An antibody Fv against ribosomal protein bL25

We start with an antibody Fv that sits across loops and strands of the large ribosomal subunit protein bL25, from Enterobacterales.

The target: MLTIHAKIKTKNGTKESRKLRIKNNIPAIIYGKNNIQISIILNYNDVTNMQSKNEYSEKPLKILIGKNEILVKIQKVQHHPFQKKLIHIDFIRI

The starting design: VH: QVQLQQSGPELVRPGVSVKISCKGSGYDITEESTHWVKQSHAESLEWIGVISLENDKINYNQKFKDKATMTVDISSSTAYLELARLTSEDSAIYYCARLNPINLRFDYWGQGTLVTVSS VL: DIVMTQTPKFLLVSAGDKVTITCKASQSVYIYVTWYQQKPGQSPKLLIYYASTRYAGVPDRFTGSGYGTDFTFTISTVQAEDLAVYFCQQSDGKTFTFGGGTKVEIK

Structure prediction before any mutation:
């Protein structure tokens, strides 16, 4: 089962150099039942590697936030129309 | 450290409304959600709903949608639960709580607000 | 709504005894069951989440298990301070629901 590290996306950036991280990061959302959702940031290279291995978006994968694990499936992936660069991922919690 | 401090007990007559407050500290209320839980008896807990400013969402348990109104005042970091047209069935302890959305668990609870509806 | 049927409703035990509490969900909730302790006059306190994971600082005598519809909570060696009402709660459904509670009293 694929595992991807993620960080919580904070609404108000701190001095934690949020702009530098965004250069190589992709925003994503984990959707849950009861409309509980988590905004996260993924590493672009990890996502690209995940996408090549998880060609069937129905396969489960793990998202790690610190020591916490969340079991999800890919629900939707968005690419830039000309650059084919990943710009956003929607996950759904199993 | 996260703390949730609720308003004091309420003794009210049937038919009126009551508004309970839950003041949060140690976190950013605009980035977190507030949940409300009713305890009618020592062995009866019911989820009322959730209000989230980040997503501009209010989600009620259908049982409470005509009874309860949840609001938030950002400037005071205070969430409110208003209960309308009170009856004796509304007598309970009401808790505010914070859900950890990663693990879907209630990590932090207010001290509870006792509402007593007397005839 | 998903109904959580919690048994037993009441236990009178001696210090050192094993306590076992069960919750049965009306449909599968996966591992999304949480156990709370509520001591007299206090708010609920989180003990176990994800059916079996102890929350930080919770003593080893508190354990949980289960998957799907059948969940078990155990206190291996009950202590006097464990006098409380215990609740299961599911967080898989659209509406969160709680078990009916189990009052544990110590002789």
């Amino acid at each position: 089962m694929l595992t991807i590290h993620a960080k919580i996306k904070t609404k108000n950036g701190t001095k934690e150099s949020r702009k530098l991280r965004i250069k190589n990061n992709i925003p994503a959302i984990i959707y849950g039942k009861n409309n509980i959702q988590i905004s996260i940031i993924l590493n672009y290279n990890d996502v690209t590697n995940m996408q090549s291995k998880n060609e069937y978006s129905e396969k489960p994968l793990k998202i790690l936030i610190g020591k916490n694990e969340i079991l999800v499936k890919i629900q939707k992936v968005q690419h830039h129309p000309f650059q084919k660069k990943l710009i956003h991922i929607d996950f759904i919690r199993i | 450290q996260v703390q949730l401090q609720q308003s004091g007990p309420e003794l009210v007559r049937p038919g009126v409304s009551v508004k309970i407050s839950c003041k949060g500290s140690g976190y950013d209320i605009t980035e977190e959600s507030t949940h409300w839980v009713k305890q009618s008896h020592a062995e009866s807990l019911e989820w009322i709903g959730v209000i989230s400013l980040e997503n501009d969402k209010i989600n009620y348990n259908q049982k409470f949608k005509d009874k309860a109104t949840m609001t938030v005042d950002i400037s005071s970091s205070t969430a409110y639960l208003e209960l309308a047209r009170l009856t004796s069935e509304d007598s309970a302890i009401y808790y505010c709580a914070r859900l950890n959305p990663i693990n879907l668990r209630f990590d932090y609870w207010g001290q509870g607000t006792l509402v007593t509806v007397s005839s | 709504d998903i109904v959580m049927t919690q048994t037993p409703k009441f236990l009178l035990v001696s210090a050192g005894d094993k306590v076992t509490i069960t919750c049965k969900a009306s449909q599968s909730v996966y591992i999304y069951v949480t156990w709370y302790q509520q001591k007299p006059g206090q708010s609920p306190k989180l003990l176990i989440y994800y059916a079996s994971t102890r929350y930080a600082g919770v003593p080893d005598r508190f354990t949980g298990s289960g998957y799907g519809t059948d969940f078990t909570f155990t206190i291996s060696t009950v202590q006097a301070e464990d006098l409380a009402v215990y609740f299961c709660q599911q967080s898989d459904g659209k509406t969160f629901t709680f078990g009916g509670g189990t009052k544990v009293e110590i002789k």

Numbering is sequential along each chain, and antibody residues are marked VH or VL. In CDR-H3, VH I102 nestles against target I8, I65, N68 and I70, while VH L99 and L104 cover target I36. VL Y32 lies against target R93, and VL D92 forms a salt bridge with target K33. These structures, like the effect of every change, are computed rather than measured. Each round builds on the best design so far, the template.

Round 1. VL Y50E and VL T95I are expected to enhance affinity. VL position 50 gives up its hydrogen bond to the backbone of target E69, and neither new residue makes a steady contact. The benefit may be indirect, since hydrogen bonds appear from VL Y32 to target R93 and from the VL S91 backbone to target N34. We keep both changes.

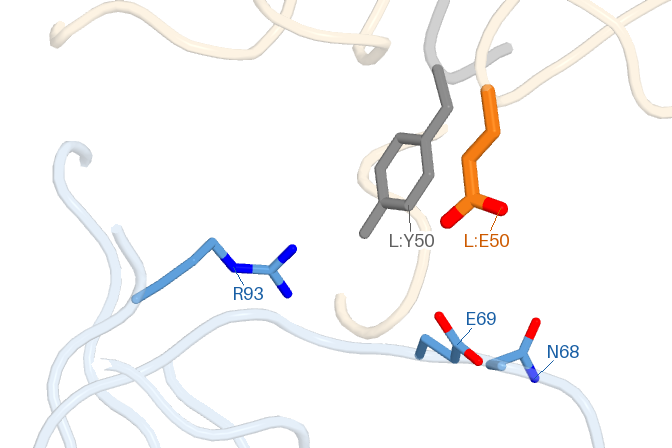
VL Y50E near target N68, E69 and R93, with the old side chain gray, the new one orange and target residues blue. Dashes in these pictures mark polar contacts in a single prediction; some don't hold up in repeat predictions, and the text doesn't count them.

Round 2. VH K57L with VL G93T is also predicted to enhance affinity. Leucine rests on target N35 as lysine did, while threonine loses glycine's backbone hydrogen bond to target N34. Elsewhere, VH E54 settles against target K11 and VL K94 against target N35, perhaps compensating, although VH N55 loses its bond to target Q37. Both changes join the template.

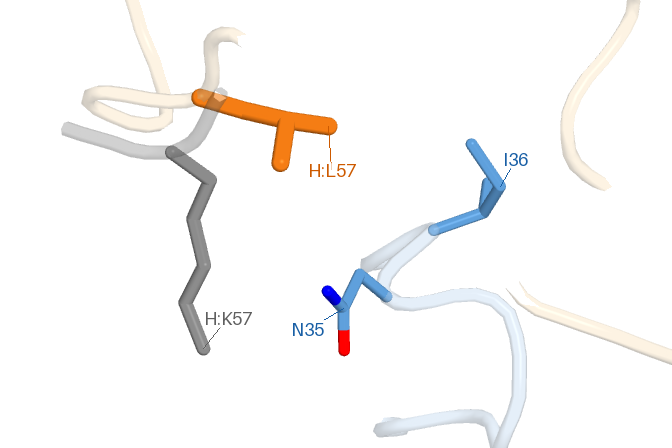
VH K57L beside target N35 and I36.

Round 3. With VH L57K and VL Y30H, we expect reduced affinity. The restored lysine leaves target N35 and only grazes target Q37, while histidine trades faint contact with target L71 and I94 for faint contact with target K33. Lost packing may contribute, but either change could be responsible.

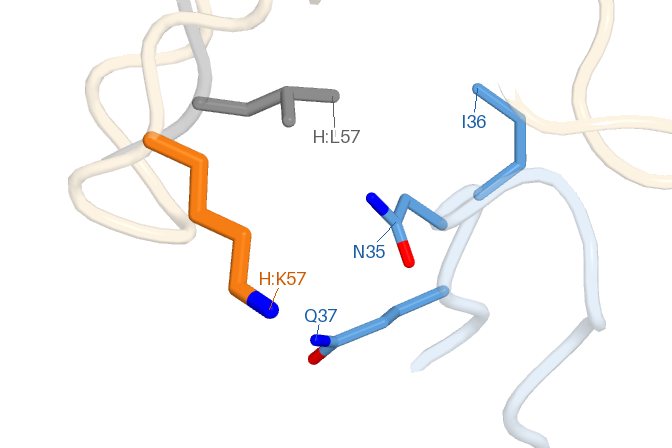
VH L57K with target N35, I36 and Q37.

Round 4. VH N103Q, VH L104F and VL Y32P are expected to reduce affinity. Both VH positions keep their contacts, with target N68 and with target I36 and R93 respectively. Proline, however, loses the tyrosine's whole hold on target R93 and I94, making it the likeliest cause.

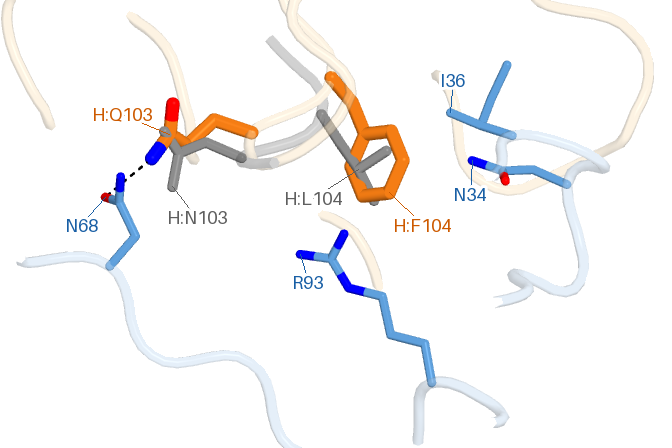
VH L104F and VH N103Q among target N34, I36, N68 and R93.

Round 5. VH I102P, VL D92T and VL T93N reduce predicted affinity sharply. The antibody can no longer be placed reliably, so we reason from the template. Proline would remove the isoleucine lying against target I8, N68 and I70, and threonine cannot form the salt bridge to target K33.

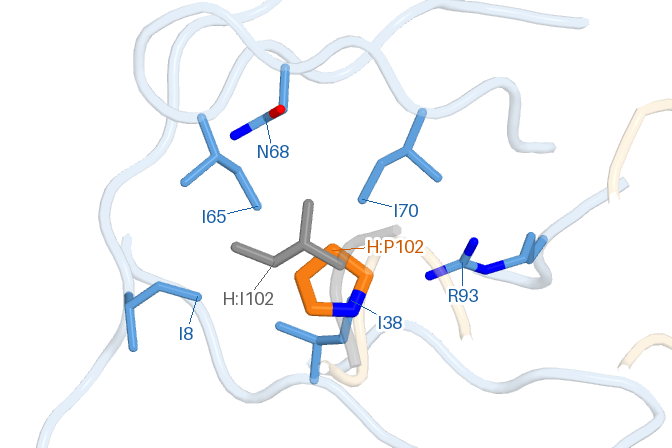
VH I102P laid onto the template's pose, with target I8, I38, I65, N68, I70 and R93.

Round 6. For VH L99V with VL Y32Q, the expectation is again greatly reduced affinity, with no dependable pose. The shorter valine may fall short of target I36, and glutamine has no ring to lay against target R93.

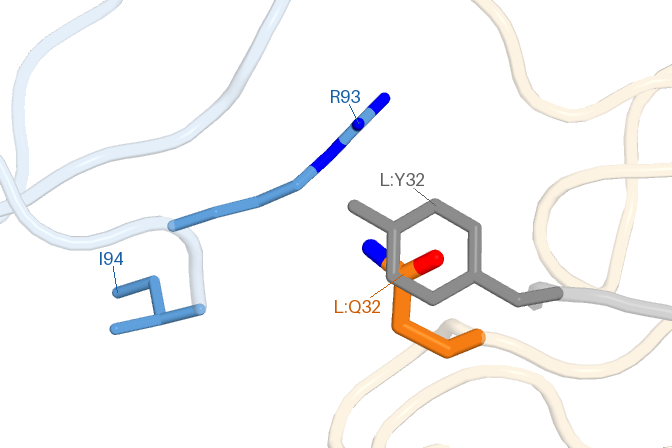
VL Y32Q beside target R93 and I94.

Round 7. VL Y30W, VL D92K and VL T93N are expected to reduce affinity. Tryptophan gains packing on target L71, and asparagine only skims the surface. But lysine puts a positive charge beside target K33 where there was a salt bridge, which plausibly outweighs the gain. VH E31 also loses a hydrogen bond to the target K11 backbone.

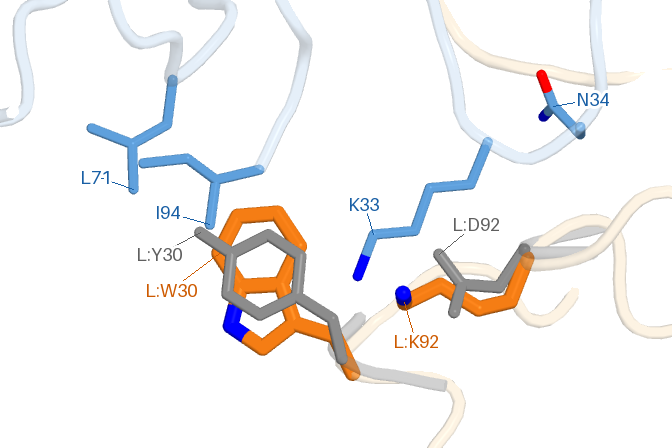
VL D92K and VL Y30W with target K33, N34, L71 and I94.

Round 8. VH N103G and VL Y30F leave predicted affinity about the same. Glycine drops a hydrogen bond to target N68, while phenylalanine sits more closely on target L71. These may cancel, or neither may matter much. The template stays.

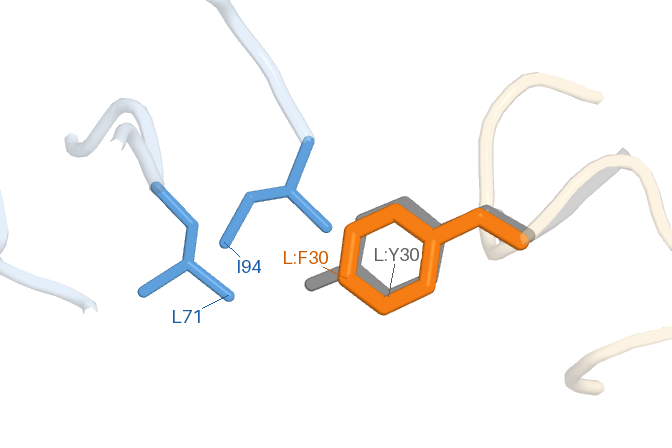
VL Y30F next to target L71 and I94.

Round 9. From VH L104F and VL Y30N we also expect little difference in affinity. Phenylalanine keeps target I36 and R93 and adds target N34, while asparagine gives up only marginal contacts. Packing lost at VH L57, VH I102 and VL Y32 may offset the gain. Neither change is kept.

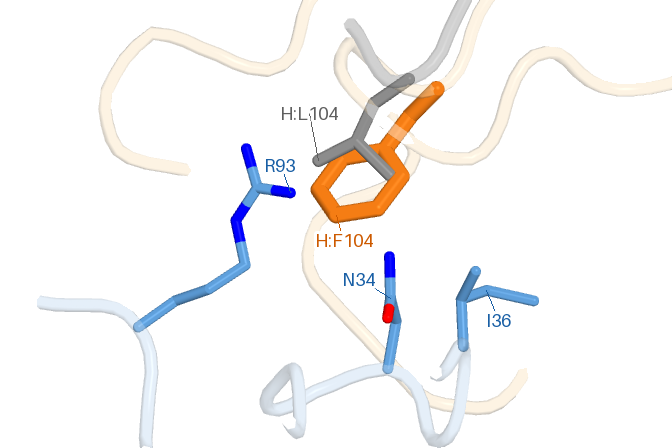
VH L104F against target N34, I36 and R93.

Round 10. VH L57P, VH L99R and VH L104F are expected to reduce affinity greatly, and no trustworthy pose emerges. Since the phenylalanine was just tolerated, suspicion falls on the others: arginine brings a charge to hydrophobic target I36, and proline may distort CDR-H2.

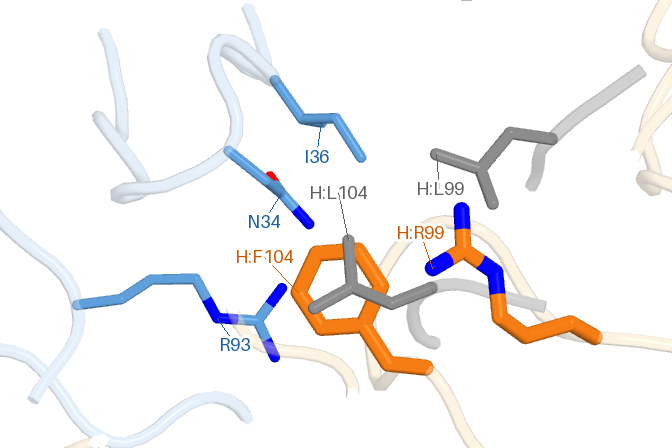
VH L104F and VH L99R with target N34, I36 and R93.

Round 11. VH P101A, VL Y30R and VL I31R are expected to enhance affinity. Alanine retains the backbone hydrogen bond to target R93 and adds packing on target I38. Where tyrosine only brushed the surface, VL R30 lies on target I94 and hydrogen-bonds to the target R93 backbone, despite the like charge of target K33 nearby. VL R31 just reaches target L71 and I94. We cannot divide the credit, and all three enter the template.

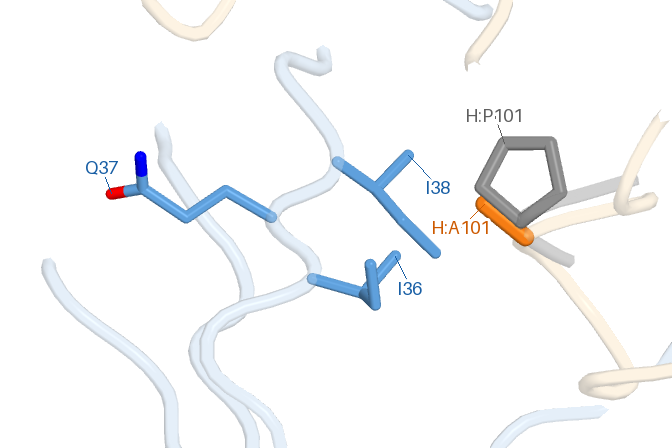
VH P101A beside target I36, Q37 and I38.

Round 12. VL R30G and VL T93G reduce expected affinity. VL G93 regains its backbone bond to target N34, but the arginine's contacts vanish, and VL Y32 loses its bond to the target I94 backbone. New hydrogen bonds elsewhere apparently do not make up the loss.

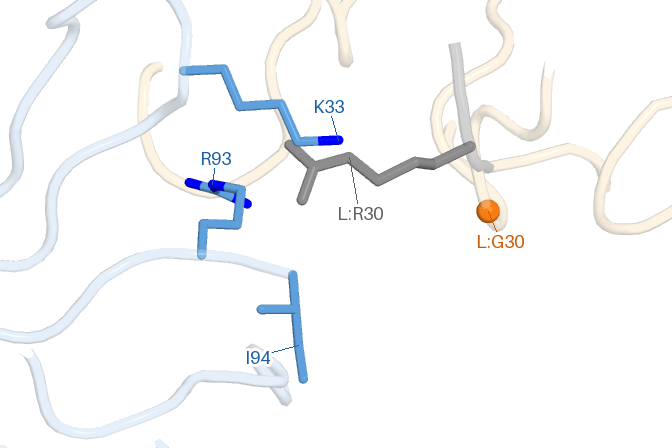
VL R30G near target K33, R93 and I94.

Round 13. With VH L57W, VL Y32F and VL F96Y, we expect much reduced affinity. All three positions keep their packing, and VL Y96 adds a hydrogen bond to target N34. Yet VL F32, lacking the hydroxyl, loses the bond to the target I94 backbone, and VH I102 slips off target I65. Both losses may matter, though the contacts hardly explain so large a drop.

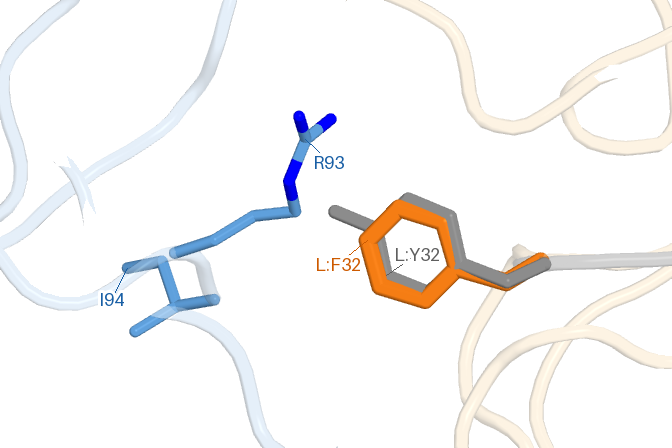
VL Y32F against target R93 and I94.

Round 14. VH E54T and VL K94P are predicted to reduce affinity steeply. Threonine loses only glancing contacts, while proline shifts packing from target N34 and N35 to target K33 and N34. Further away, VH L99 and L104 both come off target I36, suggesting a disturbance that spreads across the interface.

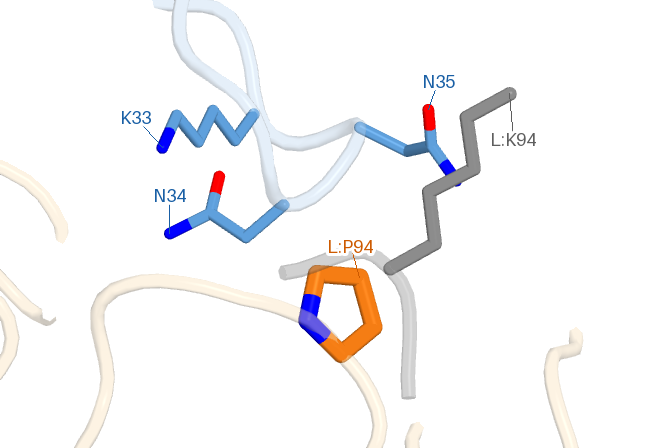
VL K94P along target K33, N34 and N35.

Round 15. VH L57T with VH L104F is expected to leave affinity essentially unchanged. Threonine lets go of target N35, and phenylalanine again adds target N34, so the leucine at VH position 57 seems replaceable here. The template stands.

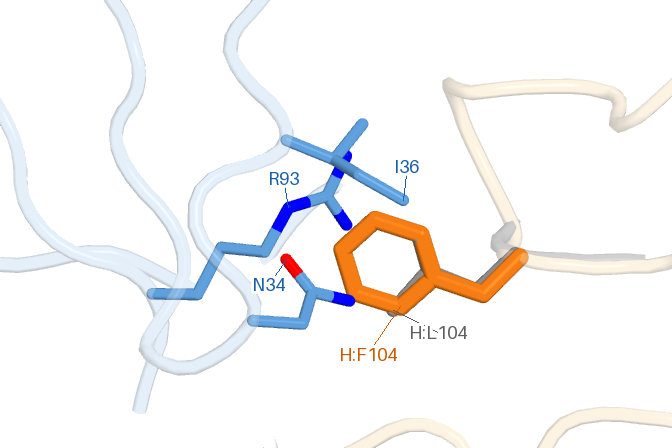
VH L104F among target N34, I36 and R93.

Round 16. VH I102V, VL D92N and VL K94D are expected to reduce affinity. Valine holds target N68 and I70 but no longer reaches target I8 and I65. Asparagine forfeits the salt bridge to target K33, and aspartate loosens the contact with target N34 and N35. Each could contribute.

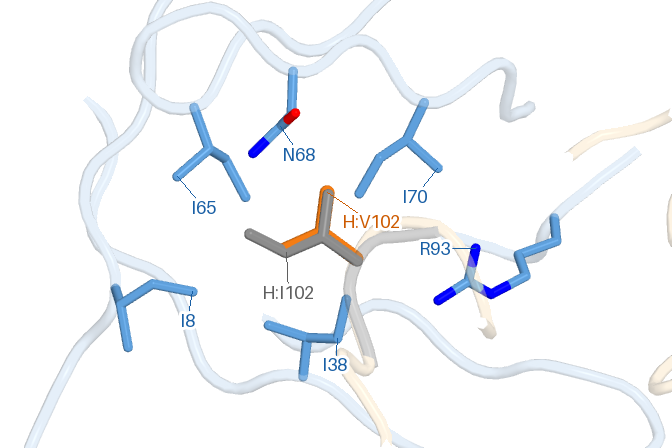
VH I102V with target I8, I38, I65, N68, I70 and R93.

Our best design is therefore the template from round 11, carrying VH K57L and P101A with VL Y30R, I31R, Y50E, G93T and T95I. Together these are expected to enhance affinity greatly over the start, although the modelled interface is only moderately confident.

Its sequence: VH: QVQLQQSGPELVRPGVSVKISCKGSGYDITEESTHWVKQSHAESLEWIGVISLENDLINYNQKFKDKATMTVDISSSTAYLELARLTSEDSAIYYCARLNAINLRFDYWGQGTLVTVSS VL: DIVMTQTPKFLLVSAGDKVTITCKASQSVRRYVTWYQQKPGQSPKLLIYEASTRYAGVPDRFTGSGYGTDFTFTISTVQAEDLAVYFCQQSDTKIFTFGGGTKVEIK

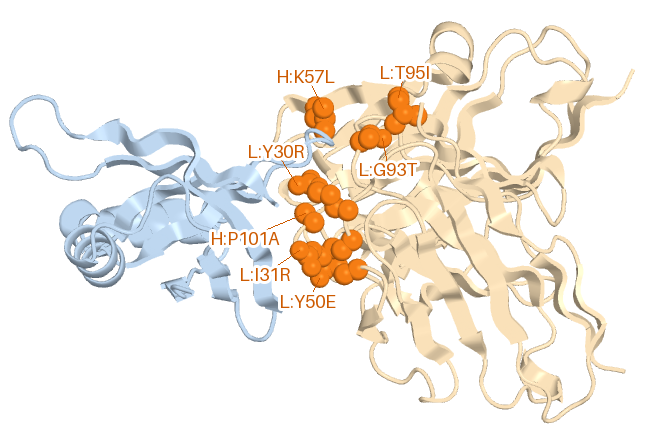
The whole final complex, with the target pale blue, the antibody pale orange and side chains that differ from the start as orange spheres.

So what does this target want? Changes always came in groups, so preferences at single positions are inferences. The predictions favor a hydrophobic CDR-H3: isoleucine at VH 102 to span target I8, I65 and I70, leucine at VH 99 and leucine or phenylalanine at VH 104 over target I36, and alanine at VH 101 against target I38. Around that core, they favor tyrosine at VL 32 and arginine at VL 30 to hold target R93 and I94, aspartate at VL 92 facing target K33, and lysine at VL 94 along target N34 and N35. They disfavor designs that shorten VH L99 or I102, bring charge to target I36, remove the acid at VL 92 or the hydroxyl at VL 32, or put new prolines into the contacting loops.